A phenylalanine on one strand of the ApaG domain from Martelella met both chains of the starting antibody Fv, in a site that also offered histidines, leucines and a glutamate.

Target: MLFCARTRDIEVKVEPLFQTDLSRPQDNCYVWSCSVEVINHGDRRICIVARHWHAADEFGLVRDFGDSATVIGQPVLDPGQHFQYRSAGPLKTPSGVMFGHCLMQMEDGELLEIALPGCSLDSPYAGHRMN

Starting design: VH: DVQLQESGPSLVKPSQTLSLTCSVTGDSDTNDLWSWIRKFPGNRLEYMGFVYSDGITIYNPSLKSRISITRDTSKNQYYLDLNSVTTEDTATYYCANHQSGYWGQGTLVTVSA VL: DIVLTQSPATLSVTPGNSVSLSCRASQSVDWLLHWYQQKSHESPRLLIKYAKNLASGIPSRFSGSGSGTDFTLSINSVETEDFGMYFCQQRKLPPYTFGGGTKLEIK

Co-folded model of the target and the binder:
Amino acid sequence: MLFCARTRDIEVKVEPLFQTDLSRPQDNCYVWSCSVEVINHGDRRICIVARHWHAADEFGLVRDFGDSATVIGQPVLDPGQHFQYRSAGPLKTPSGVMFGHCLMQMEDGELLEIALPGCSLDSPYAGHRMN
Amino acid sequence: DVQLQESGPSLVKPSQTLSLTCSVTGDSDTNDLWSWIRKFPGNRLEYMGFVYSDGITIYNPSLKSRISITRDTSKNQYYLDLNSVTTEDTATYYCANHQSGYWGQGTLVTVSA
Amino acid sequence: DIVLTQSPATLSVTPGNSVSLSCRASQSVDWLLHWYQQKSHESPRLLIKYAKNLASGIPSRFSGSGSGTDFTLSINSVETEDFGMYFCQQRKLPPYTFGGGTKLEIK
């Protein structure tokens, strides 16, 4: 399942993968690994200044997702370049939603908030209507 | 430029559902967040929740059992439903675009018997 | 929820003087804080985004500073059109809460 969004010539792709071996459903622990790619399709250099990822569980409770595991190096992306990393985190319910944003700084100092695509996190324990 | 305008009833009776529409015109970025915010008498602002343009929603937990935010992308409209209202829900209701920081004009809704 | 405390609640100022408005967060919001102005019978207007960046069309007499938990909005040489309510909003963690506001009024 690949989720994509594009804002002002910046594309964000997210691929969540359920981690069956790390998850403990009997303990309400449902672990996801997310591959996130940011692609600069624009004509200006950008710098990734901050990343704020969140997950909402089935009860609507929102928590930071992978913030402690995220390496913030403030990568610089010239036109056509991309940056990819992985983050992981648990949910306390069999399903949830991942969302958030990256904050970018353009060469002229303009700050721009780039939203992640909203990602449905549906583990094998939540849904059984896959066709 | 993005323009937002709220519409709906100005008077709602207790226990009914408050239903409002946010109509959006002008240019917008893809995958925007569309928020509902209300201002109580006494100038307190409450963030109610948002919807992505793709339909995923996040609500303020204080309203979770009563709130629904939906969208119709073909009409570029976003909707707020608030169930089981009381006089404490009397407020000016705003829709807003998260990324641009533009707000609608606001619509006063009075909940009165 | 992240609580934002604005002080003072009311600030009386003579036009031409400078003022500073405070917003304090209950936990770090990094620099993810916006400032809004709301005049009577108008919708809120974005003044400052991300703690220190002027929004489009906002006069340079407005400035913002701070990070983490302590933020300041400054107005150099207040003009008569500046009177009204000022709110801070944190943008780090939903729900994206607001401060209680500071009323700027003529002395």

All structures were computed, and whether a change helped, hurt or preserved binding was likewise predicted rather than measured. Numbering runs sequentially along each chain; H: and L: mark the antibody's heavy and light chains, and unprefixed residues belong to the target.

The first step was H:D29E+L:P94L, a variant predicted to bind far less tightly than the running best, then the starting design. H:D29 in CDR-H1 had rested on T7, and L:P94 in CDR-L3 against H54, V62 and the phenylalanine, F99. The variant could not be placed with confidence, so neither its contacts nor the responsible change could be established.

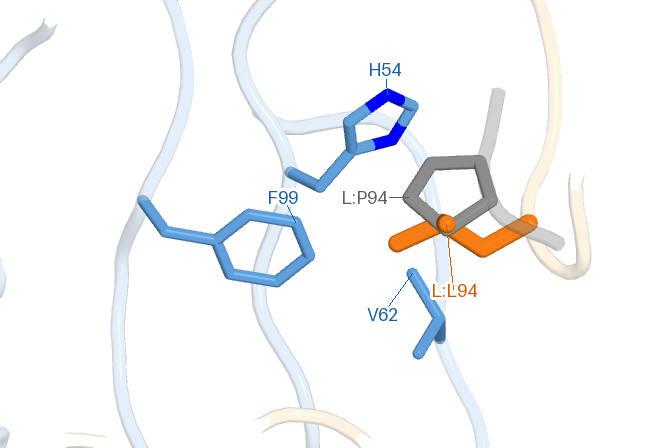
L:P94L beside H54, V62 and F99, with the old side chain gray, the new one orange and target residues blue. Dashes in these pictures mark polar contacts in a single prediction; the description keeps to bonds found in a majority of the models.

When L:N53Q was introduced, predicted binding improved. In CDR-L2, asparagine had simply leaned on L111. Glutamine, one methylene longer, kept that contact and hydrogen-bonded to the backbone of G109 and L111, while H:T30 settled against T7. The extra reach may have helped, and the change was carried forward.

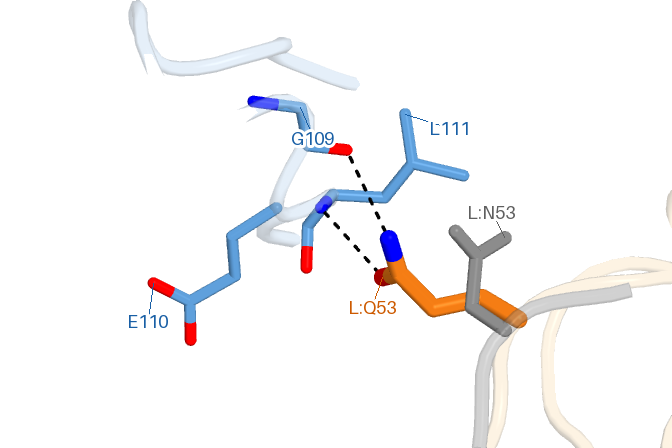
L:N53Q with G109, E110 and L111.

Next H:Q99N was examined, and modelled binding was diminished. The CDR-H3 glutamine had grazed T7 and E113; the shorter asparagine brushed only E113. CDR-L3 gained packing on H52 and H54, but H:T30 left T7 and L:Q53 lost its bond to G109, indirect losses that may explain the decline.

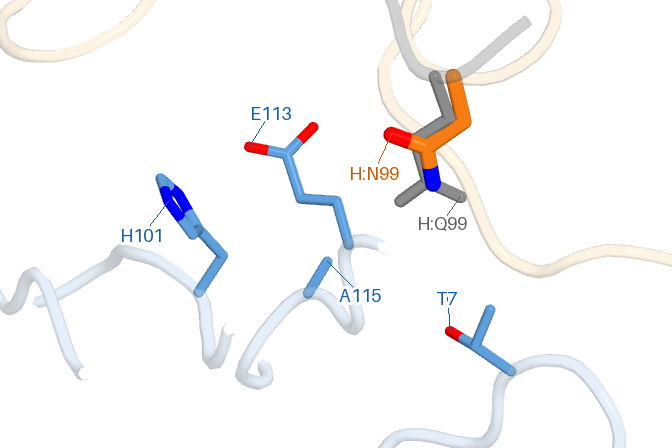
H:Q99N with T7, H101, E113 and A115.

For H:T57I+L:Q53T, the predicted effect was inconsequential. Neither residue at H:57 in CDR-H2 touched the target steadily. Threonine at L:53 gave up the backbone bonds and only skimmed L111, so either those bonds were dispensable or the other change compensated. The running best stayed as it was.

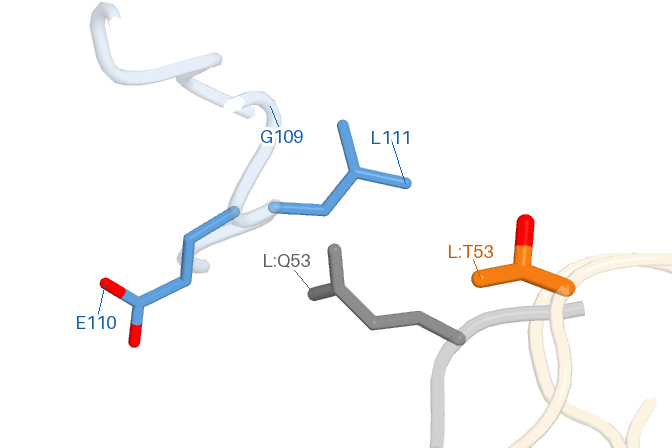
L:Q53T with G109, E110 and L111.

The H:Q99N+L:K92R variant was expected to bind more tightly than the running best. H:N99 again only brushed E113. In CDR-L3, arginine preserved the lysine's backbone hydrogen bond to H54, and added packing on H52 and a salt bridge with D64. Because H:Q99N alone had hurt, the gain probably came from the arginine, whose flat, charged tip suits both rings and carboxylates. Both changes were kept.

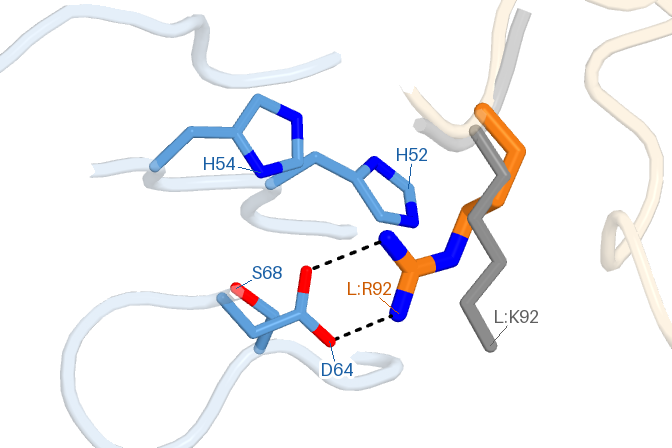
L:K92R with H52, H54, D64 and S68.

With H:L33I+H:Y52M introduced, computed binding improved. H:33 in CDR-H1 had no lasting target contact before or after. In CDR-H2, tyrosine had lain against F99 and G118, whereas the flexible methionine packed at this stage only on G118. The contacts did not explain the gain, and the pair was carried forward together.

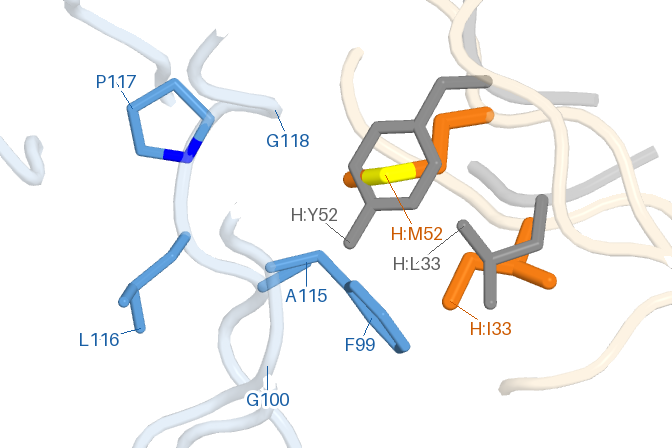
H:Y52M and H:L33I with F99, G100, P117 and G118.

H:I58D was examined next, and predicted binding fell sharply. The CDR-H2 aspartate still lay on F99, as isoleucine had, but a carboxylate probably paid heavily for shedding water beside a nonpolar ring. Although L:R91 gained a salt bridge with E113, the light chain lost contacts with H54, G109 and E110.

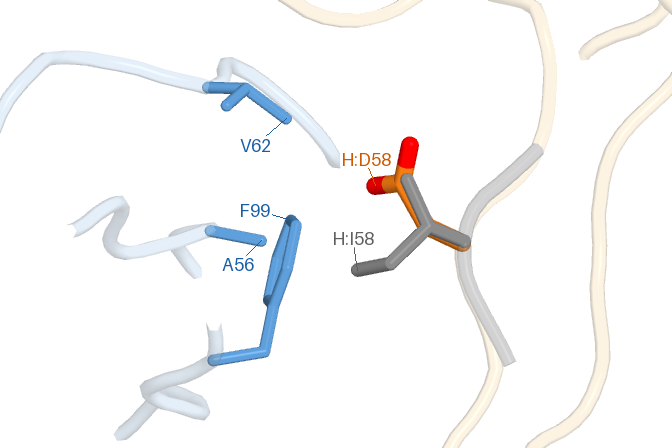
H:I58D with A56, V62 and F99.

For L:L32R, the computed verdict was strongly detrimental. Arginine packed on H52 just as the CDR-L1 leucine had, but L:R92 lost its own contact with that ring. Two long, positive side chains may have competed for the same space.

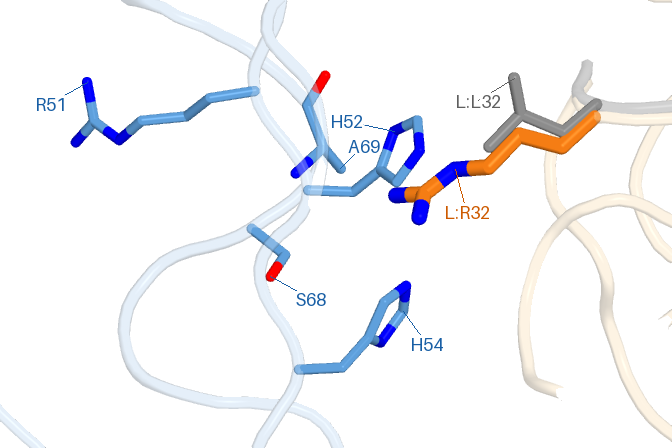
L:L32R with R51, H52, H54 and S68.

The L:W31I variant was predicted to bind more tightly than the running best. The CDR-L1 tryptophan had covered A50 and L103; isoleucine kept only L103. Neighboring L:L32 now reached H101, although H:D29 slipped from T7. A smaller hydrophobic side chain may have let the loop sit closer, and the change was retained.

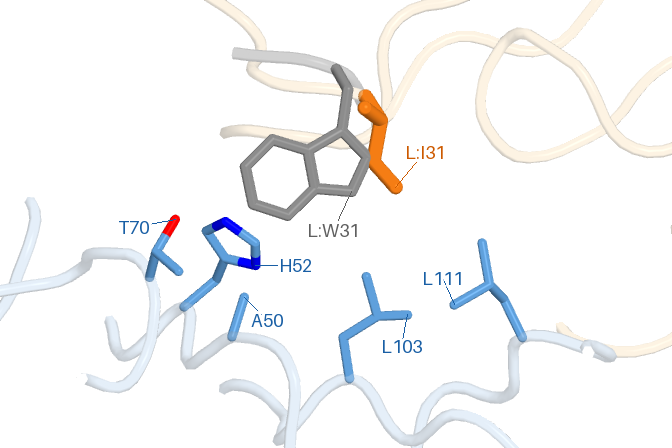
L:W31I with A50, H52, L103 and L111.

Introducing H:D29Y+H:D54E left modelled binding essentially unchanged. H:29 remained peripheral, grazing R8 but no longer T7. In CDR-H2, glutamate kept the aspartate's bond to the G118 backbone and added packing on P117. New contacts with A5 and C119 were perhaps offset by losses at T7 and H101, and the pair was not adopted.

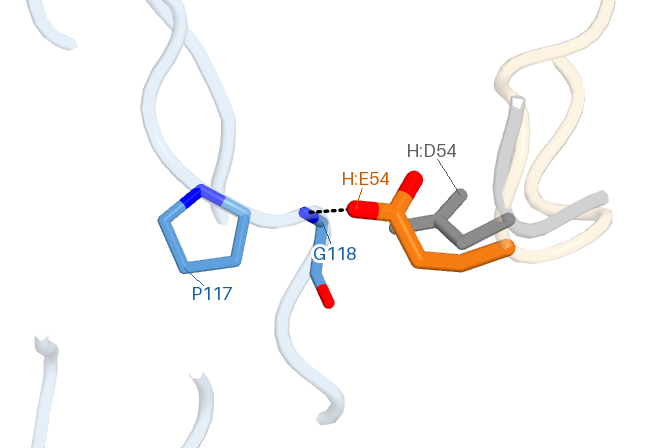
H:D54E with P117 and G118.

Then L:Y50R was examined, and expected binding was diminished. The CDR-L2 tyrosine had packed on L103, L111 and E113 while hydrogen-bonding to E113. Arginine formed a salt bridge with E113 and bonded to the L111 backbone, but left L103. H:H98 also lost its bond to E113, and contacts with H101 and G109 lapsed. Charge pairing apparently could not replace the ring's fit.

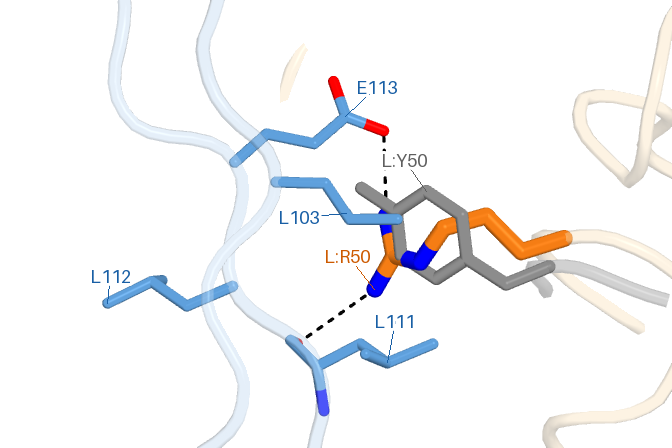
L:Y50R with L103, L111 and E113.

For H:Y59E+L:Y50G, the predicted verdict was severely detrimental. H:Y59 in CDR-H2 had only grazed G60, and glutamate made no stable contact. Glycine at L:50 surrendered nearly everything the tyrosine had touched, scarcely reaching L111. That vacancy was the likelier cause, though the changes were not separated.

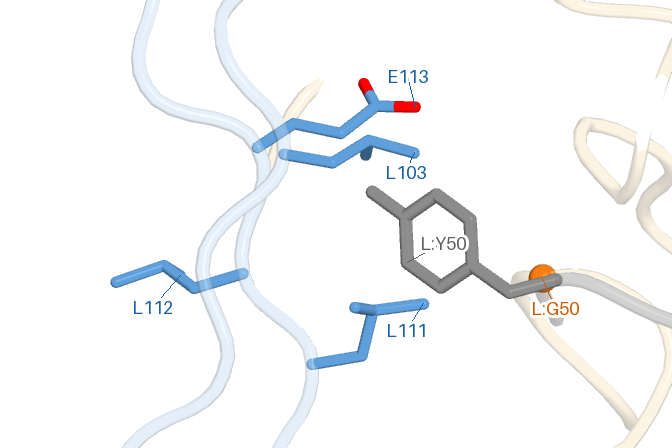
L:Y50G with L103, L111 and E113.

The L:L32F+L:R92W variant was expected to bind much less tightly than the running best. Phenylalanine traded leucine's packing on H52 and H101 for glancing contacts. Tryptophan still lay on H52 and made backbone bonds to H52 and H54, but lost the D64 salt bridge. L:D30 and L:L93 also let go of H52 and H54, respectively. Crowding, the lost charge or both could have been responsible.

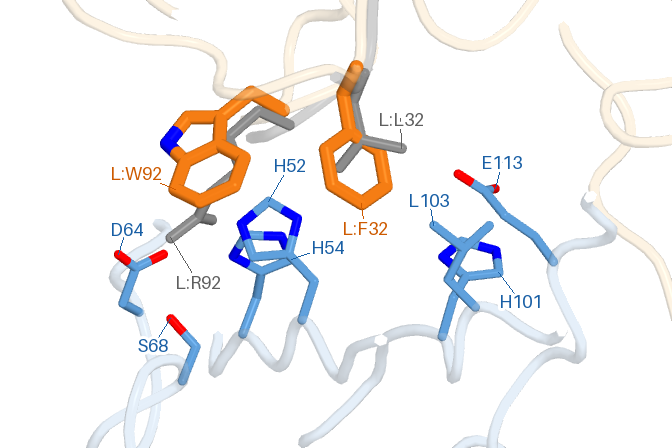
L:R92W and L:L32F with H52, H54, D64 and H101.

When L:L32Q+L:Y50V was introduced, predicted binding weakened. Glutamine hydrogen-bonded to H52 and H101 but no longer packed on H101. Valine retained L103 and L111 but lost E113, and L:Q53 released G109. The new hydrogen bonds seemingly did not repay these losses, though neither change could be blamed alone.

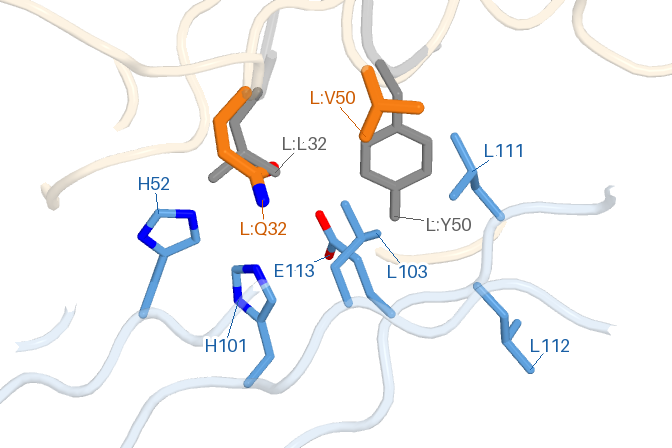
L:Y50V and L:L32Q with H52, H101, L103, L111 and E113.

The best design overall combined H:L33I+H:Y52M+H:Q99N with L:W31I+L:N53Q+L:K92R. It was predicted to bind far better than the start, with a confidently modelled interface.

Final design: VH: DVQLQESGPSLVKPSQTLSLTCSVTGDSDTNDIWSWIRKFPGNRLEYMGFVMSDGITIYNPSLKSRISITRDTSKNQYYLDLNSVTTEDTATYYCANHNSGYWGQGTLVTVSA VL: DIVLTQSPATLSVTPGNSVSLSCRASQSVDILLHWYQQKSHESPRLLIKYAKQLASGIPSRFSGSGSGTDFTLSINSVETEDFGMYFCQQRRLPPYTFGGGTKLEIK

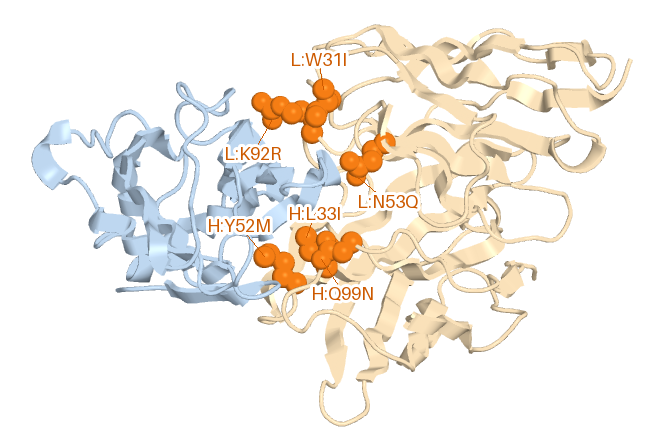
The whole final complex, with the target pale blue, the binder pale orange and side chains that differ from the start as orange spheres.

The predictions favored nonpolar cover for F99, supplied in the final model by H:F50, H:M52, H:I58 and L:P94, with H:I56 on nearby V97 and G118. They favored aliphatic side chains at L:31 and L:32 against L103, H52 and H101, and arginine at L:92 to span H52 and D64. At L:50 they preferred tyrosine, which both covered L103 and L111 and bonded to E113. Glutamine suited the backbone beside L:53, although threonine was tolerated in a paired change.

They argued against negative charge at H:58, arginine at L:32 and replacing L:Y50 with something that served only part of its patch. Paired changes also cautioned against losing L:P94 or placing large rings at L:32 and L:92. An added polar contact was no guarantee of better predicted binding when it came at the expense of packing.